Fitting an antibody to the strands of an HPr family protein

A phenylalanine on a strand, just past a loop bearing an arginine, was the only aromatic residue in this site on an HPr family phosphocarrier protein from Domibacillus sp. DTU_2020_1001157_1_SI_ALB_TIR_016. Around it lay a mixture of aliphatic, polar and charged side chains.

The target sequence was: MVEKKVIVQLQNGLQARGAAHFVQKASNFESNITIVLKQRKFIAAKSIMGVMASAIKKGEEVMLVADGSNEQKSEAALEAFLLNQE

The starting antibody Fv was: VH: QVQLVQSGAEVKKPGASVKVSCKASGYTFTDYNLNWVRQAPGQGLEWMGNISASSGSTNYNEKFKNRVTMTRDTSTSTVYMELSSLRSEDTAVYYCAREQRSKFAYWGQGTLVTVSS VL: DIVMTQSPDSLAVSLGERATINCKSSQSLLFENFGRNVLTWYQQKPGQPPKLLIYWASTRASGVPDRFSGSGSGTDFTLTISSLQAEDVAVYYCQNIFGFLSTFGGGTKVEIK

Modelled complex:
Amino acid sequence: MVEKKVIVQLQNGLQARGAAHFVQKASNFESNITIVLKQRKFIAAKSIMGVMASAIKKGEEVMLVADGSNEQKSEAALEAFLLNQE
Amino acid sequence: QVQLVQSGAEVKKPGASVKVSCKASGYTFTDYNLNWVRQAPGQGLEWMGNISASSGSTNYNEKFKNRVTMTRDTSTSTVYMELSSLRSEDTAVYYCAREQRSKFAYWGQGTLVTVSS
Amino acid sequence: DIVMTQSPDSLAVSLGERATINCKSSQSLLFENFGRNVLTWYQQKPGQPPKLLIYWASTRASGVPDRFSGSGSGTDFTLTISSLQAEDVAVYYCQNIFGFLSTFGGGTKVEIK
């Protein structure tokens, strides 16, 4: 299990198109991937409905948690996406 | 081998500030969060907060939020904890600890801070 | 905001006997998406930093003797020392830690009877 705190740098956070791209990228990995919010709210990274409903904004700190055979690779890829480095 | 080496003991007067350092070695510094935990004489462990070595982002225990500042220097692989407006009840051993997978496997040796008039 | 309550505050156990320490959280520690309880146990001897014993409620850390075991789920957790040894005299702490916040239990002092 890999866990990393990330300050979201996407201009529009995780809304509509950003949420869809994030979920698509997460779904390409076998790892179990979760976004954790400060209120101990857990968002499945592969759930489009969950990610869109989360209303995650630019500047919000989240914790990205990946568990599985490619946990480091999936965490790094999704972190880079949240940091607007793609 | 992972090591966390803290600065030496401090004696302070009430109202002063103290800054404790924690130098990390034996691992990639920016991969982990560092936590600060204190223990007053004869008392239990009290979590003060953490800092992300990569981003510098901090989370503080509400008890200390207005008095504590945590910083890091990636060029020296060092984390700092500064506690201001010291009181006698701040007399404690202050530990840094590396967070990984919801556990603290590596701890610094501790820094005794004594606050006396 | 999670409160961690340990019991008993102190425990006297004869050598070779079983020691049982309880930890209760004010909220579930189950990380639902991973099916893991985020609960950690430490041992602390005088003048030393805490030493990791158990993480994820039941996983023994490297180098920890088999006589230490963790159990429980949700809000109720137990650390068991199956056959107390002289070197097990210490204070034991439970902890919830999950990236943004952490809380320790109040500690349980284990002594030889």

All structures and binding effects described here were computed, and none was measured. Numbering runs sequentially along each chain. Antibody residues are marked VH or VL, and unmarked residues belong to the target.

At the start, VL F31, F34, F98 and F100 covered a largely hydrophobic stretch that included V36, F42, M63 and V65, while VH made hydrogen bonds to M1, E3, K5 and E61. Each candidate was made from the running best and compared with it.

The first candidate changed F to V at position 31 of VL, and predicted binding was about the same. The CDR-L1 phenylalanine had touched T34, V36, F42 and V65, whereas valine reached only F42. The ring's wider reach was apparently dispensable, but the starting design was kept.

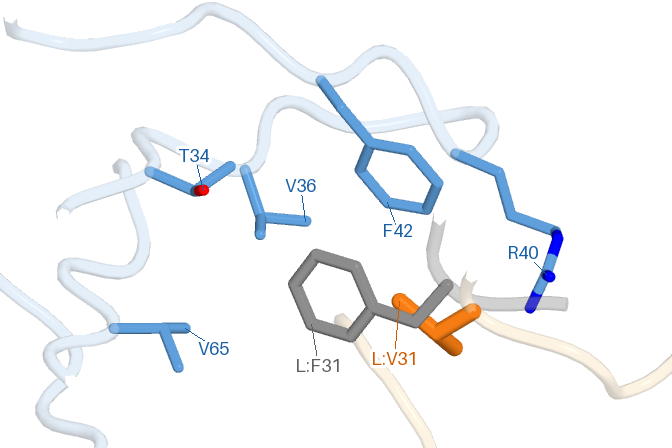
F to V at VL position 31 near T34, V36, F42 and V65, with the old side chain gray, the new one orange and target residues blue. Dashes in these pictures mark polar contacts in a single prediction; some don't hold up in repeat predictions, and the text doesn't count them.

The next combined L to M at position 34 and Q to E at position 100 of VH with F to I at position 34 of VL. It ranked about level and was not adopted. Neither new VH residue made steady contact. The VL isoleucine lost T34 but still met M1, N32, V65 and D67, suggesting that an aliphatic group could do much of the ring's work.

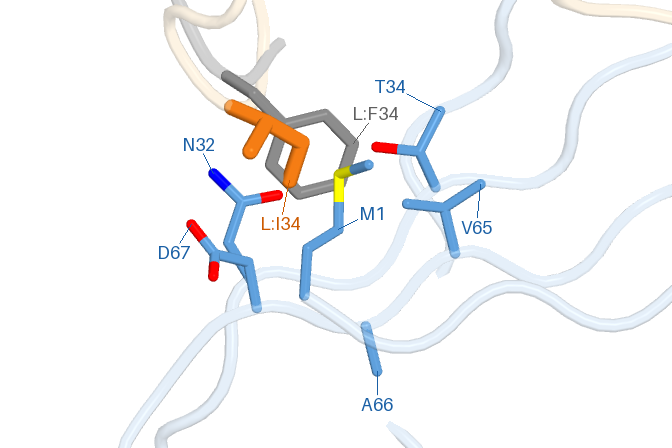
F to I at VL position 34, beside M1, N32, T34, V65 and D67.

With D to N at position 31 of VH, plus F to I at position 31 and F to D at position 98 of VL, the modelled interaction got stronger, and this became the running best. The pose shifted. VH N31, at a previously idle position, touched V2 and formed a backbone hydrogen bond with E3. VL I31 lay against R40 and F42, and VL D98 met R40 where the phenylalanine had covered V36, F42 and M63. Removing an acid near E3 and adding one near R40 made electrostatic sense, but no single mutation could be credited.

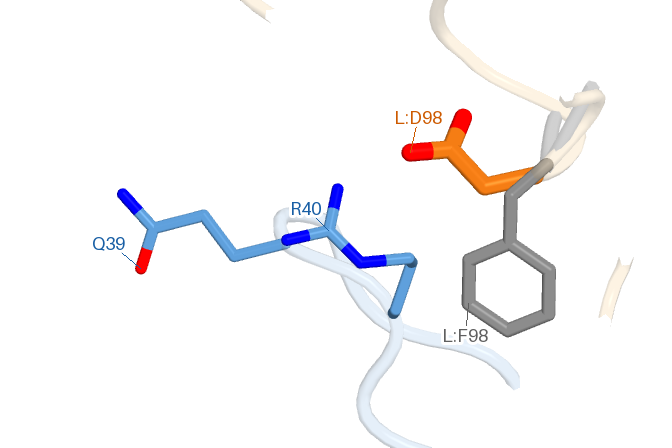
F to D at VL position 98 near Q39 and R40, with the old binder laid onto the new pose.

A candidate carrying N to W at position 33 and S to K at position 57 of VH, with F to M at position 100 of VL, ranked far lower. It could not be placed reliably on the target, so its contacts were unknown. Previously, VH N33 had touched K5, VH S57 had hydrogen-bonded to E61, and VL F100 had spanned K5, V36, L37, K38, E61 and V62. Disturbing these neighboring contacts together may have been too much.

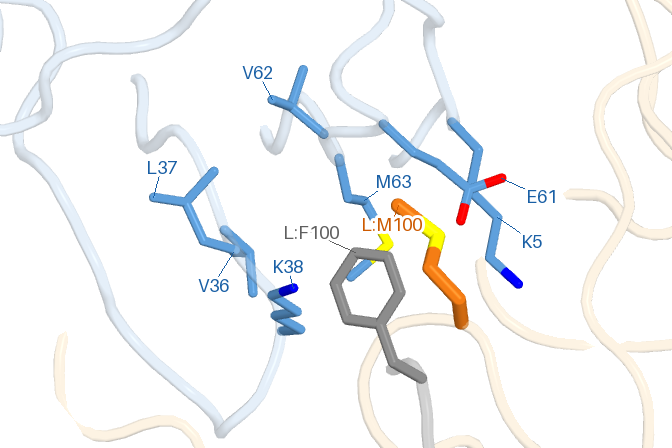
F to M at VL position 100, with K5, V36, L37, K38, E61, V62 and M63.

Changing E to Y at position 99 of VH, along with I to F at position 31 and N to K at position 33 of VL, was expected to hurt greatly. Again the pose was uncertain. VH E99 had only grazed E3, but VL I31 had rested against R40 and F42, and VL N33 had hydrogen-bonded to the F42 backbone. Larger side chains may have crowded that spot, although the cause could not be isolated.

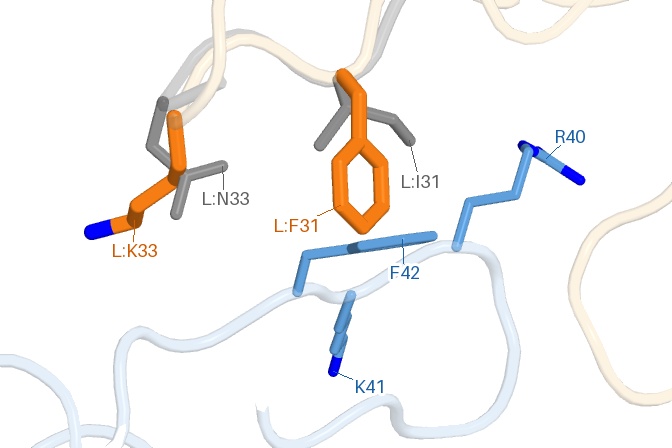
I to F at VL position 31 and N to K at VL position 33, laid onto the earlier pose near R40, K41 and F42.

Three VH mutations followed: Y to L at position 32, S to Y at position 57 and R to P at position 101. Predicted binding was much weaker, with no dependable pose. VH Y32 had hydrogen-bonded to the M1 backbone and VH S57 to E61, while VH R101 had made a salt bridge with D67 and a backbone bond to E3. Proline lacks both the charge and a backbone amide hydrogen, making it one plausible cause.

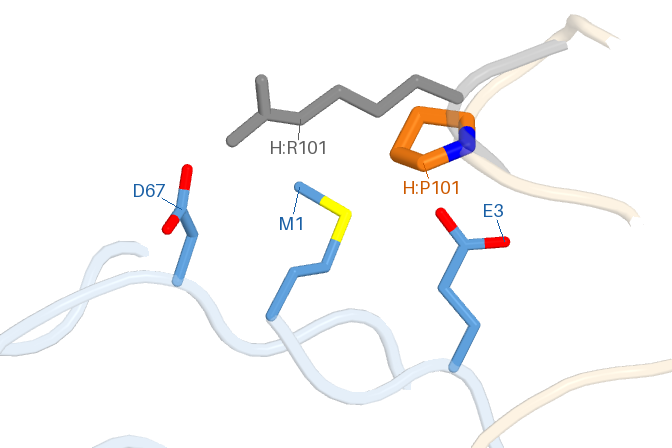
R to P at VH position 101, laid onto the earlier pose near M1, E3 and D67.

Next came S to F at position 102 of VH, which made the modelled interaction much stronger and was carried forward. This CDR-H3 serine had made no steady contact in the running best, whereas the ring settled against M1 and M63. Flexible, nonpolar methionines pack well around aromatic rings, which probably explained the gain. Elsewhere, VH S55 reached I7 and VL N33 engaged N32 and T34, while VH N31 and VH Y32 lost their hydrogen bonds to E3 and M1.

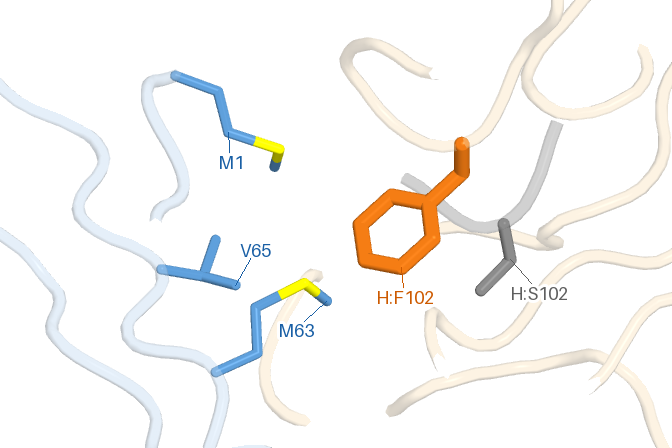
S to F at VH position 102, with M1, M63 and V65.

A candidate with N to I at position 33, S to A at position 55 and R to K at position 101, all in VH, was expected to be a stronger binder and became the running best. VH I33 still touched K5 and VH A55 still touched I7, now joined by VH S57. VH K101 kept the M1 contact and the backbone bond to E3, but lost arginine's hydrogen bond to M1. Less polar side chains may have suited I7 and the hydrocarbon stem of K5, though the mutations were not tested separately.

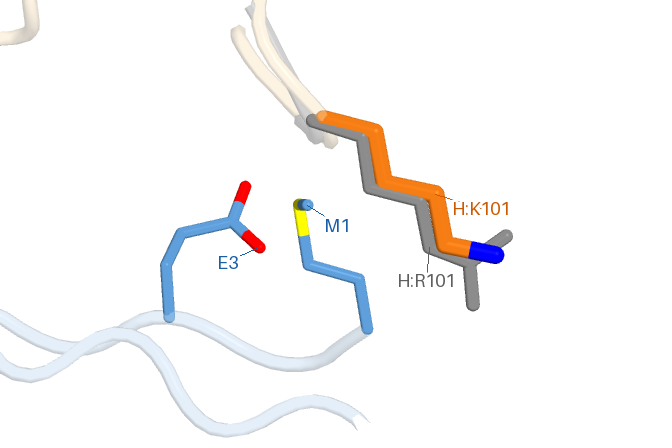
R to K at VH position 101, beside M1 and E3.

Changing N to H at position 59 of VH weakened predicted binding. Histidine kept the hydrogen bond to E61 and added contact with K38, but VH S57 no longer nestled against I7 and E61, and VL F100 lost V62. The larger ring seemed to unsettle its neighbors.

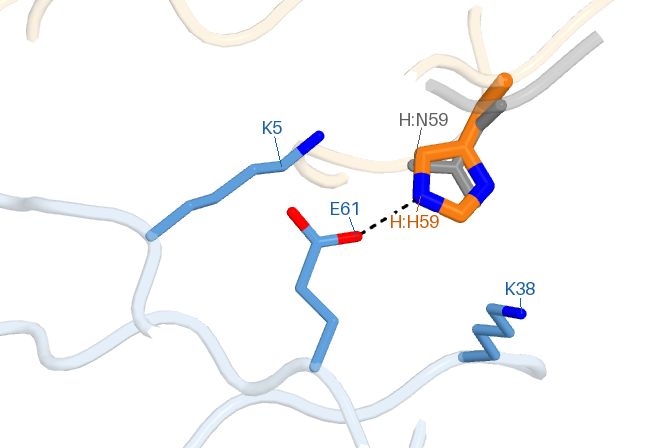
N to H at VH position 59, with K5, K38 and E61.

In VL, R to V at position 36, N to Q at position 96 and F to W at position 100 together ranked far lower. VL R36 had only brushed D67, so valine gave up little, and VL Q96 preserved the hydrogen bond to R40. Tryptophan hydrogen-bonded to the V36 and L37 backbone but lost phenylalanine's packing with V36 and M63. VH N59 also lost its bond to E61. The bulkier ring may have fitted poorly.

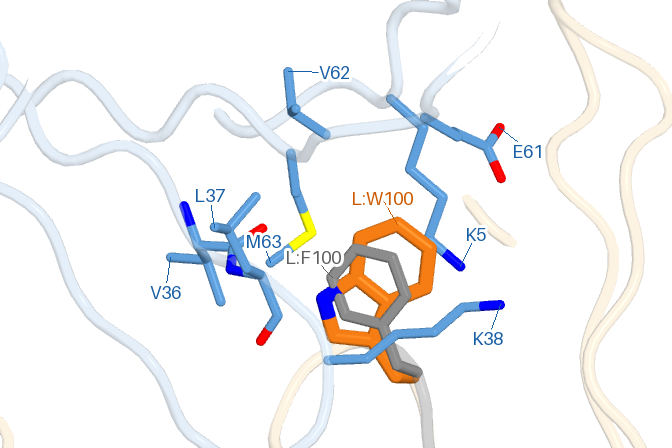
F to W at VL position 100, with K5, V36, L37, K38, E61, V62 and M63.

The mutation I to L at position 31 of VL was expected to hurt. Both isomers touched F42, but with leucine, VL N33 and VL F34 left that ring, despite gaining contacts elsewhere. Branching close to the backbone, which isoleucine shares with the valine tolerated earlier, may have helped position the loop in this pose.

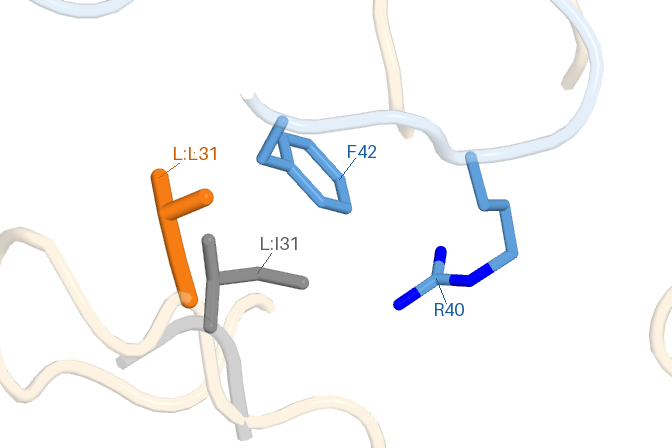
I to L at VL position 31, beside R40 and F42.

Combining N to D at position 50 and N to H at position 59 of VH with F to L at position 100 of VL gave a much weaker modelled interaction. VH D50 turned a marginal contact with K5 into a salt bridge, and VH H59 hydrogen-bonded to both K5 and E61. However, leucine retained only L37 and K38 from the broad phenylalanine footprint, and VL G99 lost its backbone bond to K5. The new polar contacts apparently could not compensate, and the histidine had already ranked lower alone.

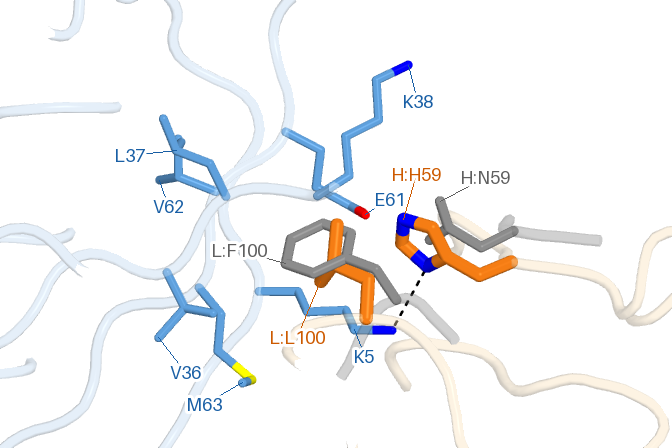
F to L at VL position 100 and N to H at VH position 59, with K5, V36, L37, K38, E61 and M63.

Predicted binding was essentially unchanged by S to T at position 28 of VL, and serine stayed. Both residues hydrogen-bonded to R40 through their backbone, so the added methyl group probably mattered little.

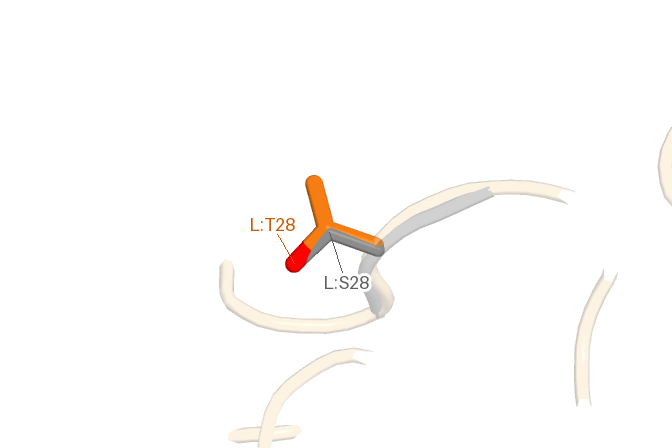
S to T at VL position 28, with no target residue near enough to draw.

Another candidate changed T to Y at position 58 of VH, and I to W at position 31 and R to Y at position 36 of VL. It ranked lower. VH position 58 still only skimmed E61, VL W31 reached V36 as well as F42, and VL Y36 traded a faint D67 contact for M1. As with leucine at VL position 31, VL N33 and VL F34 lost F42, a possible shared cause.

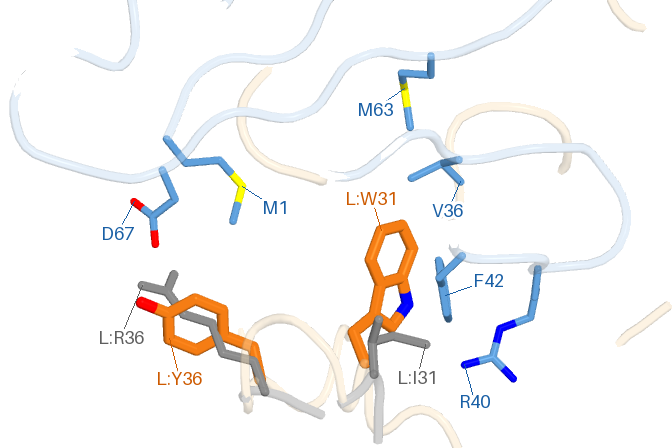
I to W at VL position 31 and R to Y at VL position 36, with M1, V36, R40, F42 and D67.

With L to Y at position 29 of VL, the design was expected to be a much weaker binder. Leucine had scarcely reached R40, whereas tyrosine lay against it and made a hydrogen bond. Yet VL N33 and VL F34 again left F42, suggesting that the new contact came at the expense of the CDR-L1 fit.

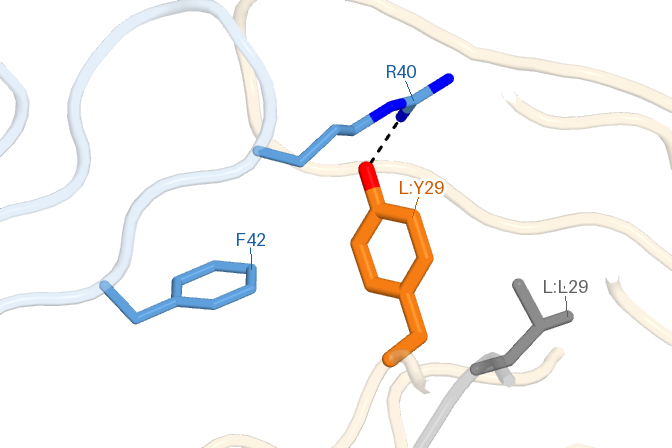
L to Y at VL position 29, beside R40 and F42.

Changing G to D at position 99 of VL made predicted binding much weaker. The backbone bond to K5 survived, but the new carboxylate sat near the like-charged E3, as did VH E99. Aspartate also touched M63, which VH F102 lost. Charge repulsion and crowding probably both contributed.

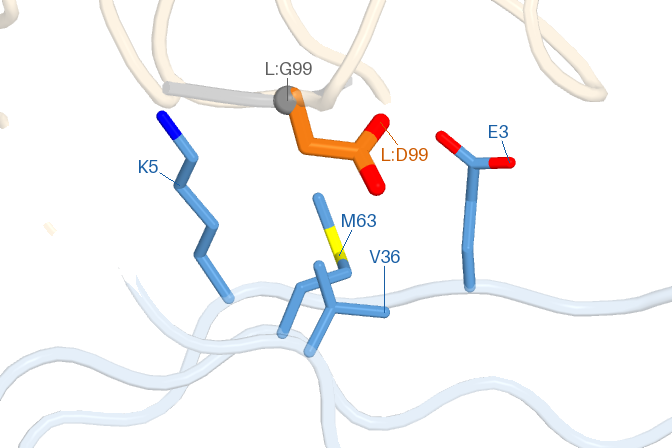
G to D at VL position 99, with E3, K5, V36 and M63.

The combination of T to Q at position 30 and I to Y at position 33 of VH with N to L at position 33 of VL weakened the modelled interaction. VH Q30 lost a slight contact with K4, VH Y33 added a hydrogen bond to the K5 backbone, and VL L33 kept asparagine's contacts while reaching I43 and A44. However, VH S52 lost K5, and VH S57 lost its packing with I7 and E61. Tyrosine may have displaced CDR-H2, but it was not tested alone.

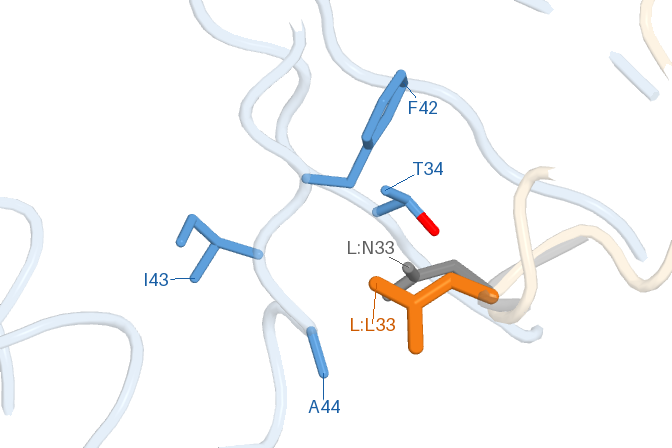
N to L at VL position 33, with T34, F42, I43 and A44.

The best design overall was the candidate that introduced VH I33, A55 and K101, while inheriting VH N31 and F102 and VL I31 and D98. It ranked far higher than the start, and its interface was predicted with confidence.

Its sequence was: VH: QVQLVQSGAEVKKPGASVKVSCKASGYTFTNYILNWVRQAPGQGLEWMGNISASAGSTNYNEKFKNRVTMTRDTSTSTVYMELSSLRSEDTAVYYCAREQKFKFAYWGQGTLVTVSS VL: DIVMTQSPDSLAVSLGERATINCKSSQSLLIENFGRNVLTWYQQKPGQPPKLLIYWASTRASGVPDRFSGSGSGTDFTLTISSLQAEDVAVYYCQNIDGFLSTFGGGTKVEIK

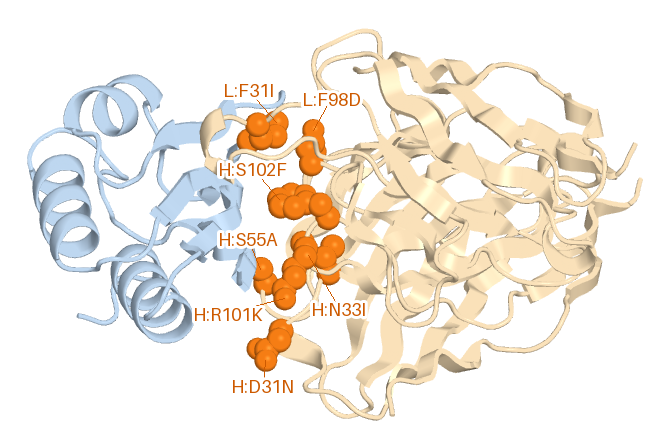
The whole final complex, with the target pale blue, the binder pale orange and side chains that differ from the start as orange spheres.

The predictions favored an aromatic ring at VH position 102 against M1 and M63, the clearest single gain. They also favored phenylalanine at VL position 100, spanning K5, V36 to K38 and E61 to M63, although its replacements were tested only in combinations. Around F42, they favored isoleucine at VL position 31, with VL N33 and VL F34 sharing the ring. In VH, the preferred set was isoleucine at position 33 against K5, alanine at 55 against I7, and compact polar residues at 57 and 59 for E61. Backbone hydrogen bonds from VH K101 to E3, VL G99 to K5 and VL S28 to R40 completed the fit.

The predictions disfavored an acid in place of VL G99 near E3, histidine at VH position 59, and CDR-L1 mutations that drew the loop off F42. An added hydrogen bond or salt bridge was generally not expected to help when existing packing was lost with it.